The target is an RNA-binding S4 domain-containing protein, possibly just one domain of it, and the binder is a nanobody.

Target sequence: MTANEGSVRVDSWIWSVRLTKTRSQAATAVRGGHVKVNGERVKAAHALRVGDEVRLRHGGRERIVIVKRLIRKRVGAPVAVECYADHSPPPPPPVEVPVVARRERGAGRPTKRERRELDRLRGGR

Starting nanobody: DVQLQASGGGSVQAGGSLRLSCVASQNAFDLRFPGWYRQVPGSQRERVALIIDDDITYAGSVEGRFTISRDNAKNSIYLQMNNLKPEDSAVYYCRAREGEMYWGQGTQVTVSS

A model of the two together, with the target as the first chain:
């Protein structure tokens, strides 16, 4: 992979685009199985590519992002958000009671079965 | 669950054209990040073309020859492949996200010199 210009370690990229506060947190999240790339658990040194889906569970929230740009150093927030397309579930409200957080997060967002049912009603749009 | 069905592959001589189609099942109503990937035996699946929101990105090896497009009314994703080369031979997979990422089963493209 020595000629793979534009390849970046997943742990480095996560920190660089500010999905974690520190680089150690990013590395810990990957090693702890809290990061999936394209649906699969990966090593911290995994080579990330444009178009990859990064799913991160960190700080009590789930982030789901699609890689738009590969950067190797940490950037400010305005630049960081340009490096990915954010498709994450909304974060929980700061004061919301967590006992129903999973149901509340999914209330307007159907499960696979509920999505199938909605699509039948919509005629498959 | 969303199902994606890719078609349009086949055999063609170098310099020829093919158009791949990927039709999503009728239960899909908000496909995001549609794209085409390809894979040759023994290699990882690699990006060919991808729509990310309003941006389109191509692999450098296909830029200028391939065009990705979509038709939301038909729940379809297309790849127009022009000036095909033998190194374009691969199984082509479409993908898109609706809640989760879904992949088509692939369609074989074979380009002979």
């Amino acid at each position: 992979m020595t000629a793979n210009e534009g390849s970046v370690r997943v742990d480095s990229w996560i920190w660089s685009v500010r999905l974690t506060k520190t680089r150690s947190q990013a590395a810990t999240a990957v090693r702890g199985g809290h990061v999936k790339v394209n649906g699969e658990r990966v090593k911290a040194a995994h080579a990330l590519r444009v178009g990859d889906e990064v799913r991160l569970r960190h700080g009590g929230r789930e982030r789901i992002v699609i890689v738009k740009r590969l950067i190797r150093k940490r950037v400010g927030a305005p630049v960081a958000v340009e490096c990915y397309a954010d498709h994450s579930p909304p974060p929980p409200p700061p004061v919301e009671v967590p006992v129903v957080a999973r149901r509340e997060r999914g209330a307007g967002r159907p499960t696979k079965r509920e999505r199938r049912e909605l699509d039948r009603l919509r005629g498959g749009r | 669950d969303v199902q994606l069905q890719a078609s349009g592959g086949g055999s063609v001589q170098a310099g020829g054209s093919l158009r791949l189609s990927c039709v999503a099942s009728q239960n899909a109503f908000d496909l995001r990040f549609p794209g085409w990937y390809r894979q040759v035996p023994g290699s990882q699946r690699e990006r060919v073309a991808l729509i990310i929101d309003d941006d389109i990105t191509y692999a450098g090896s296909v830029e200028g020859r391939f065009t990705i497009s979509r038709d939301n009314a038909k729940n379809s994703i297309y790849l127009q492949m022009n000036n095909l080369k033998p190194e374009d031979s691969a199984v082509y997979y479409c993908r898109a996200r609706e809640g989760e990422m879904y992949w088509g089963q692939g369609t074989q493209v074979t380009v002979s010199s």

The site spans strands carrying the target's G51, E53, I64, I66 and A85, and loops carrying its N-terminus, V50, K68, R69 and H87. Numbering is sequential along each chain, with no antibody scheme. Every structure and outcome here is computed, and nothing has been measured.

The starting nanobody, our first lead, rests F33 and I52 against the target's I66. Its R32 meets H87, R95 hydrogen-bonds to the G51 backbone, and D55 and R97 form salt bridges with K68 and E53, respectively. Every swap below is on the binder.

For the F33Y and E100R variant, binding probably deteriorates sharply. F33 had packed against the target's I66, A85 and H87, while E100 had no steady partner. Tyrosine's hydroxyl may fit that patch poorly, but with no reliable pose we can't separate the swaps.

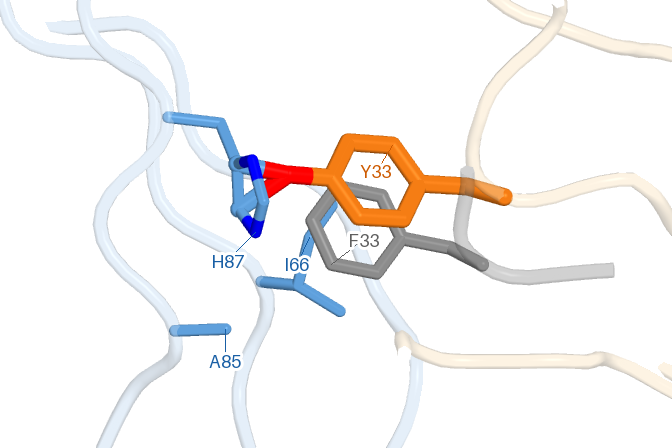
F33Y beside the target's I66, A85 and H87, with the old side chain gray, the new one orange and target residues blue. Throughout, dashed lines are the polar contacts of just the one model drawn; the text follows the consensus of the predictions, so the two can differ.

With N27R and L50I, we'd expect much weaker binding than the current lead's. N27 had no lasting contact, whereas L50 lay against the target's G51. Isoleucine branches closer to the backbone and might sit awkwardly there, though the model settles on no arrangement to inspect.

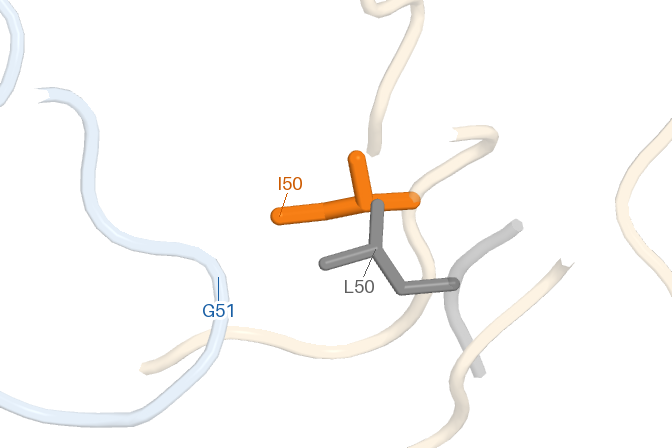
L50I next to the target's G51.

E98A with Y102W against the current lead is a predicted tie. Neither CDR3 position holds the target steadily, before or after. The binder's Y37 loses its hydrogen bond to the target's G51 backbone at no apparent cost, and the lead stays.

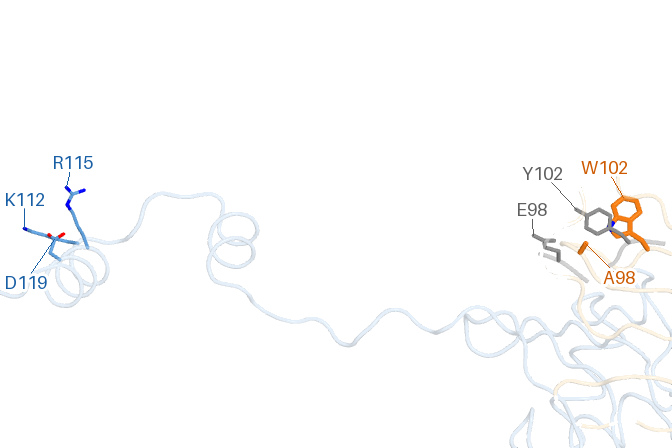
E98A and Y102W, with the target's K112, R115 and D119.

F29L and L50S bring a large predicted loss, and no convincing complex emerges. F29 had no stable contact, though it may support CDR1. Serine gives up most of the side chain that covered the target's G51, so either swap could matter.

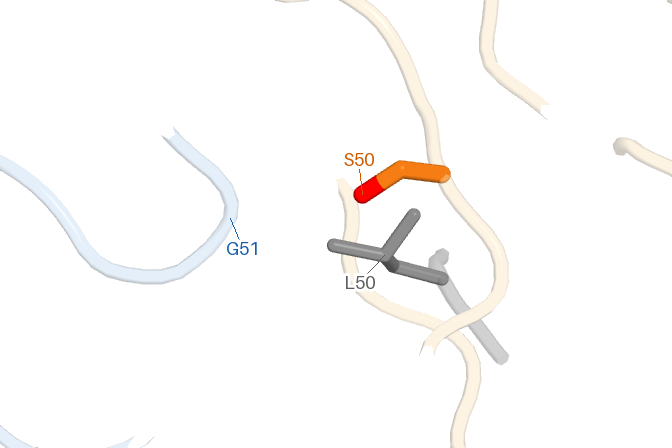
L50S beside the target's G51.

The call for D55E with T57M is improved predicted binding. D55 paired with the target's K68, and the longer glutamate reaches both K68 and R69. T57 only grazed the target's V50, while methionine packs against V50 and K68. Extra reach plausibly helps at both positions, even as Y37 loses its bond to G51. This variant becomes the current lead.

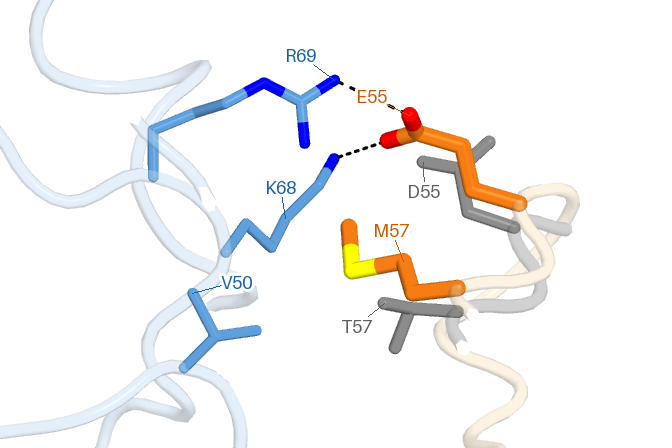
D55E and T57M with the target's V50, K68 and R69.

With D53S and M57H in place, the binder roughly matches the current lead in the model. Position 53 skims the target's A85 either way. Histidine keeps methionine's contact with V50 but not K68, against which the binder's E55 now packs, and R47 comes off V50. Neither swap is kept.

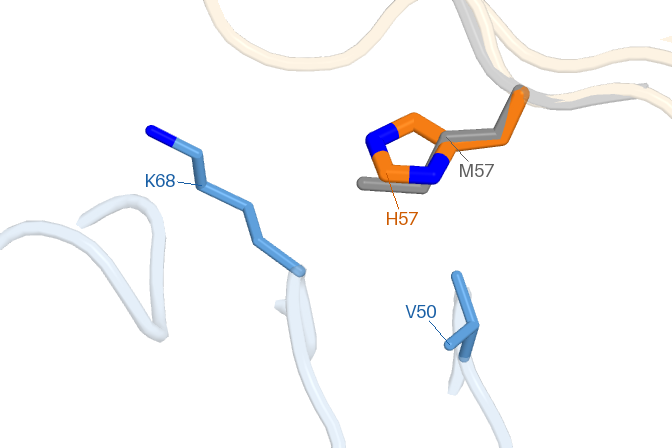
M57H near the target's V50 and K68, with the old binder laid onto the new pose.

For Y58W with G99P, binding probably weakens. Y58 and G99 had brushed the target's E5 and R55, and their replacements hold nothing steadily. The pose shifts, costing the binder's R47 and R95 their hydrogen bonds to the N4 and G51 backbones. Proline may restrict CDR3, or tryptophan may be too bulky.

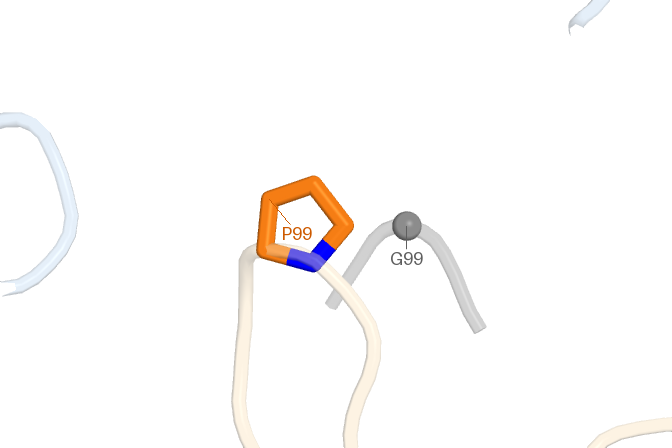
G99P, with the old binder laid onto the new pose and no target residue close enough to draw.

We'd expect I52T with R95Q to bind far more weakly than the current lead. I52 had packed on the target's K68, and R95 bonded to the G51 backbone. Threonine offers less nonpolar surface and glutamine less reach, which may be why no dependable pose appears.

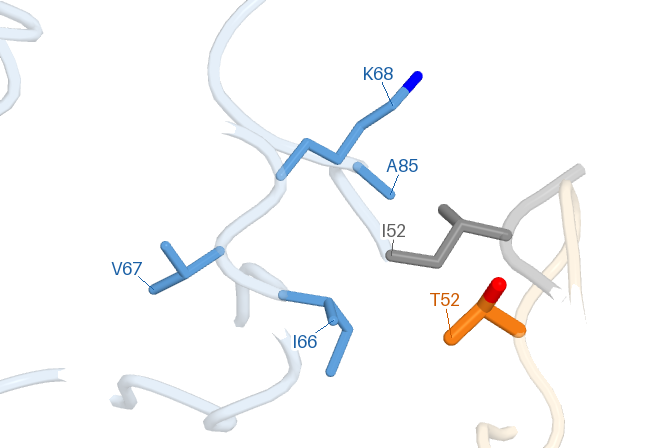
I52T among the target's I66, V67, K68 and A85.

Set I52T and M101Y against the current lead, and the predicted advantage goes heavily to the lead. M101 had only lightly touched the target's E53 and I66. The complex is again unresolved, and the shared I52T is a suspect, though it is never tested alone.

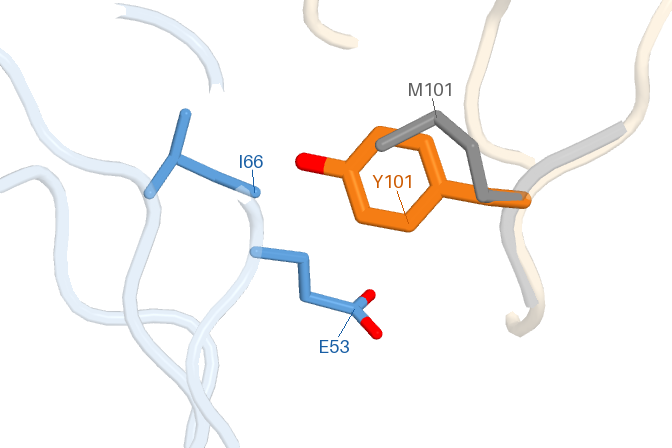
M101Y near the target's E53 and I66, with the variant laid onto the earlier design's pose.

For E55D with R95S, the computed consequence is a large loss, with no trustworthy pose. Aspartate returns to the side chain that reached the target's K68 but not R69, and serine is probably too short to reach G51. The starting design docked with D55, which points toward R95S.

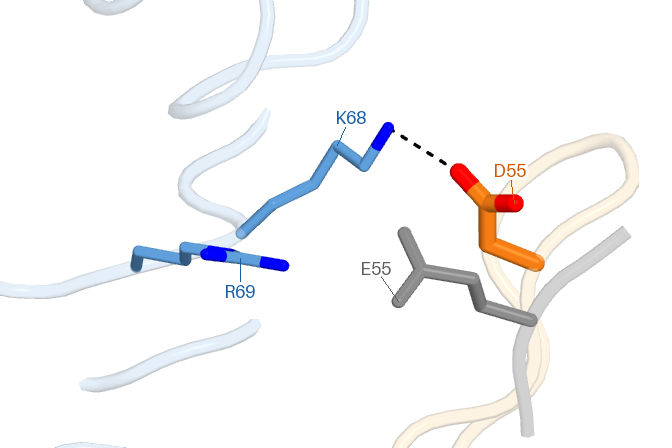
E55D facing the target's K68 and R69.

L50E with E55N comes out greatly weakened in the prediction, and the model cannot place it with confidence. Asparagine removes the charge that paired with the target's K68 and R69. Glutamate puts a charge where leucine just touched G51, which could be costly if buried.

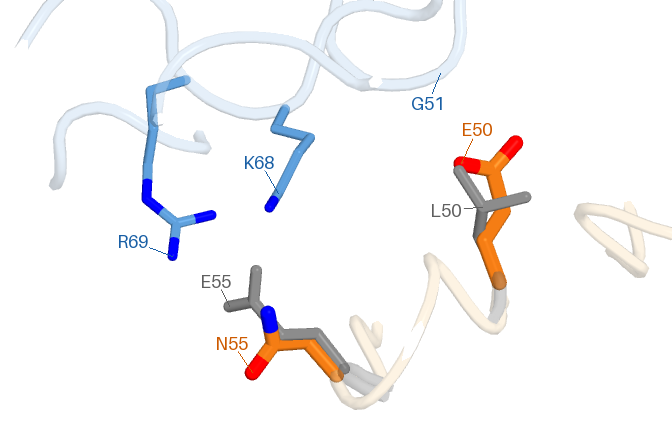
L50E and E55N with the target's G51, K68 and R69, the variant laid onto the earlier design's pose.

Carrying R95Y and R97Y, the binder is predicted to underperform the current lead by a wide margin. The arginines had supplied a hydrogen bond to the target's G51 backbone and a salt bridge to E53. Relieving the like-charge pairing of R97 with the target's R55 apparently doesn't compensate, and no clear binding mode remains.

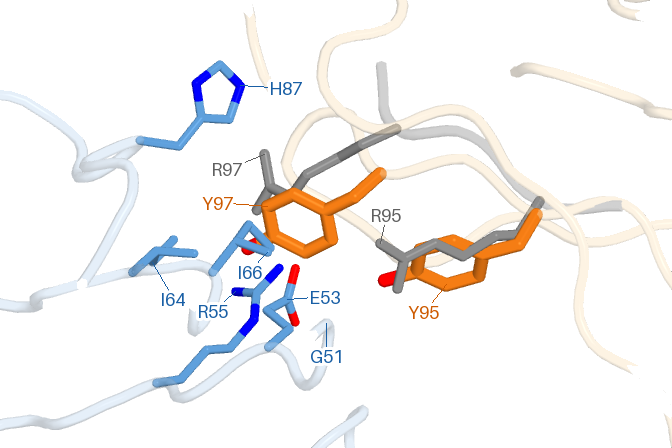
R95Y and R97Y near the target's G51, E53, R55, I64, I66 and H87, with the variant laid onto the earlier design's pose.

For I52F with R97Y, binding probably falls steeply. Tyrosine again cannot make the salt bridge to the target's E53, and a rigid ring may crowd the spot where isoleucine met K68. Without a credible pose, both explanations stay open.

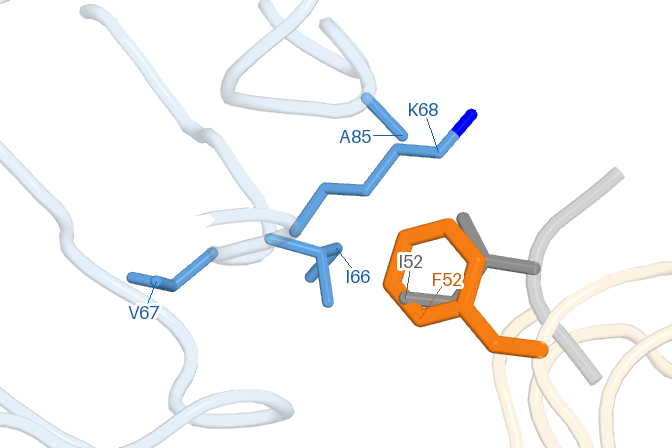
I52F amid the target's I66, V67, K68 and A85.

With I52V and Y58H, we'd expect weaker binding than the current lead's. Valine packs on the target's I66 instead of K68, and histidine loses tyrosine's faint touch on E5. The pose shifts: the binder's M57 leaves K68, R95 trades G51 for N38, R47 trades N4 for V50, and Y37 regains G51. The new hydrogen bonds seem not to repay what is lost.

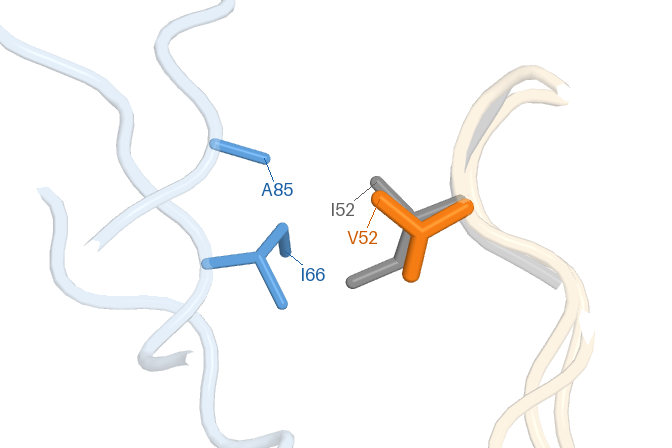
I52V by the target's I66 and A85, with the old binder laid onto the new pose.

M57H and E100R versus the current lead gives a predicted advantage to the variant. Histidine only brushes the target's N4, V50 and K68, where methionine packed on the latter two. Arginine drops the salt bridge that E100 made in this lead with the target's R55, and finds no steady partner. The contacts don't explain the gain. Both swaps carry forward, and the earlier large loss with E100R now looks more attributable to F33Y.

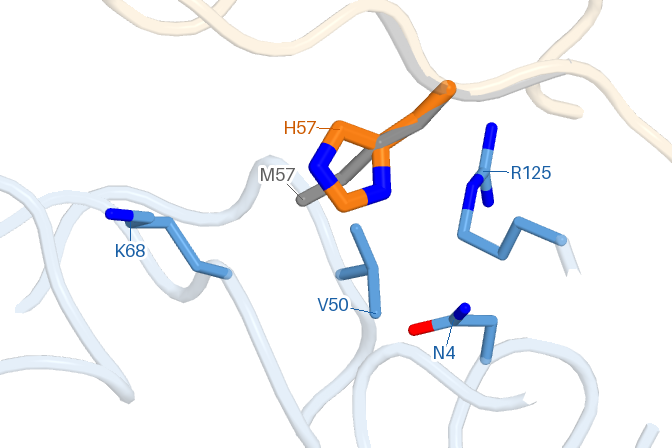
M57H with the target's N4, V50, K68 and R125, the old binder laid onto the new pose.

H57F and A59F produce a modelled gain. F57 packs against the target's M1, V50 and K68, and F59 packs on V50, where alanine had merely grazed E5. The two rings probably bury more nonpolar surface, though their shares can't be separated. The binder's R47 also bonds to the V50 backbone and leans on R49 despite their like charges, while R97 is no longer close to R55. This is the new lead.

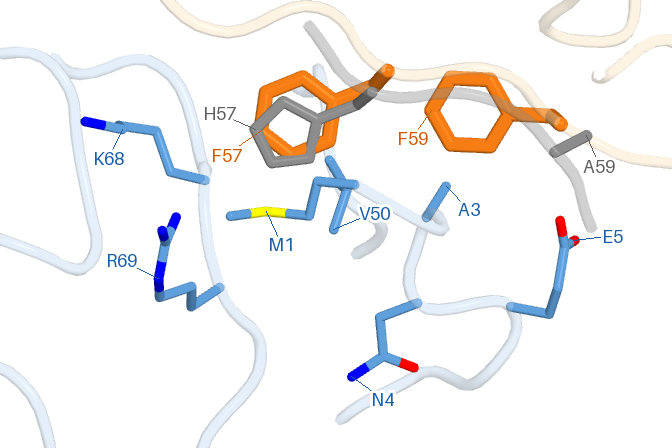
H57F and A59F with the target's M1, A3, N4, E5, V50, K68 and R69.

The call for R32K with D53S is weakened predicted binding. R32 packed on the target's H87, which lysine hardly touches, perhaps because it lacks arginine's flat guanidinium group. Serine keeps aspartate's slight contact with A85 but loses the one with K68.

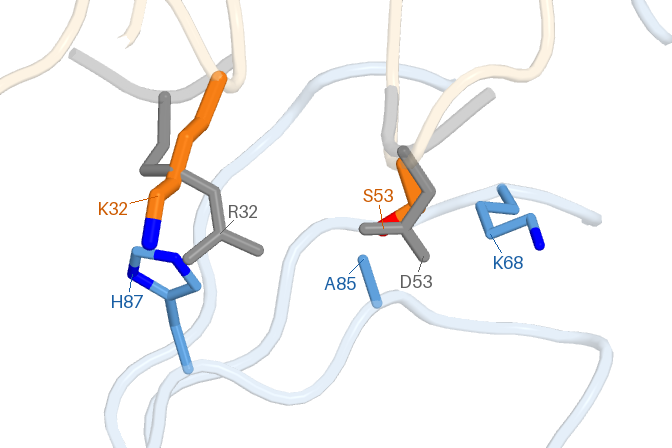
R32K and D53S near the target's K68, A85 and H87.

With L31T and R32K in place, the binder is expected to underperform the current lead. L31 had no steady contact, and both new residues only skim the target's H87. The binder's D53 gains a hydrogen bond to H87, but F33 leaves A85 and R95 loses G51. Both R32K variants fall behind, suggesting arginine suits this spot.

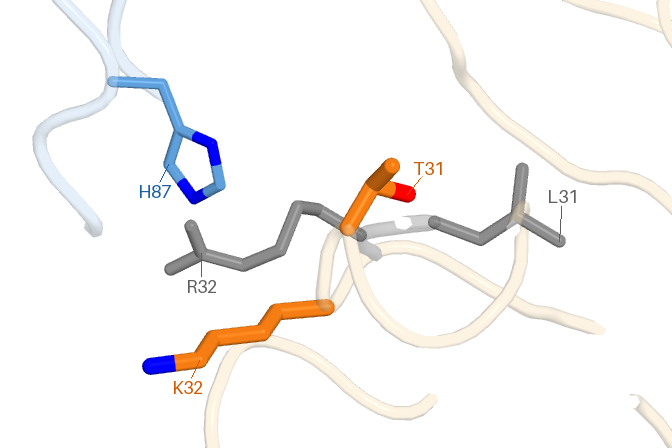
L31T and R32K beside the target's H87.

The best design overall is the H57F and A59F variant, which differs from the start by D55E, T57F, A59F and E100R. Its predicted binding is far better than the start's, with moderate confidence in the interface.

Final nanobody: DVQLQASGGGSVQAGGSLRLSCVASQNAFDLRFPGWYRQVPGSQRERVALIIDDEIFYFGSVEGRFTISRDNAKNSIYLQMNNLKPEDSAVYYCRAREGRMYWGQGTQVTVSS

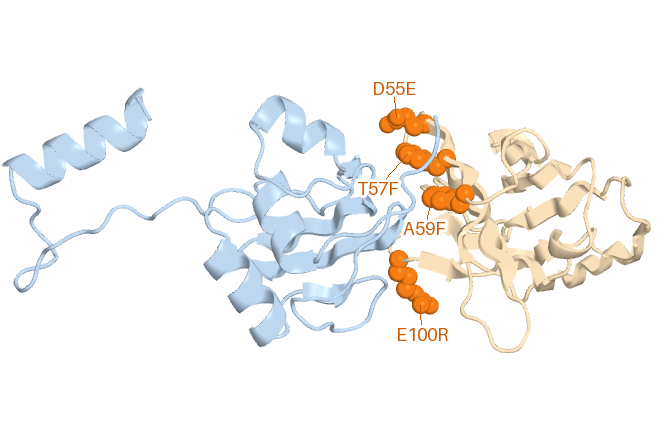
The whole final complex, with the target pale blue, the binder pale orange and side chains that differ from the start as orange spheres.

The predictions favor a binder that combines nonpolar packing with well-placed charges. In CDR2, that means a glutamate at 55 long enough to reach the target's K68 and R69, and phenylalanines at 57 and 59 over its V50. The binder's F33 and I52 cover the target's I66. Arginines carry much of the rest: R32 against H87, R95 to the G51 backbone, R97 to E53, and framework R47 to E5 and the V50 backbone. Nearby, the binder's G60 backbone also bonds to E5.

The predictions argue against replacing the binder's R32, F33, L50, I52, Y58, R95 or R97, even conservatively, and against shortening or neutralizing E55. Every such variant fares worse in the model, but each carries a second swap, so these cautions are inferences.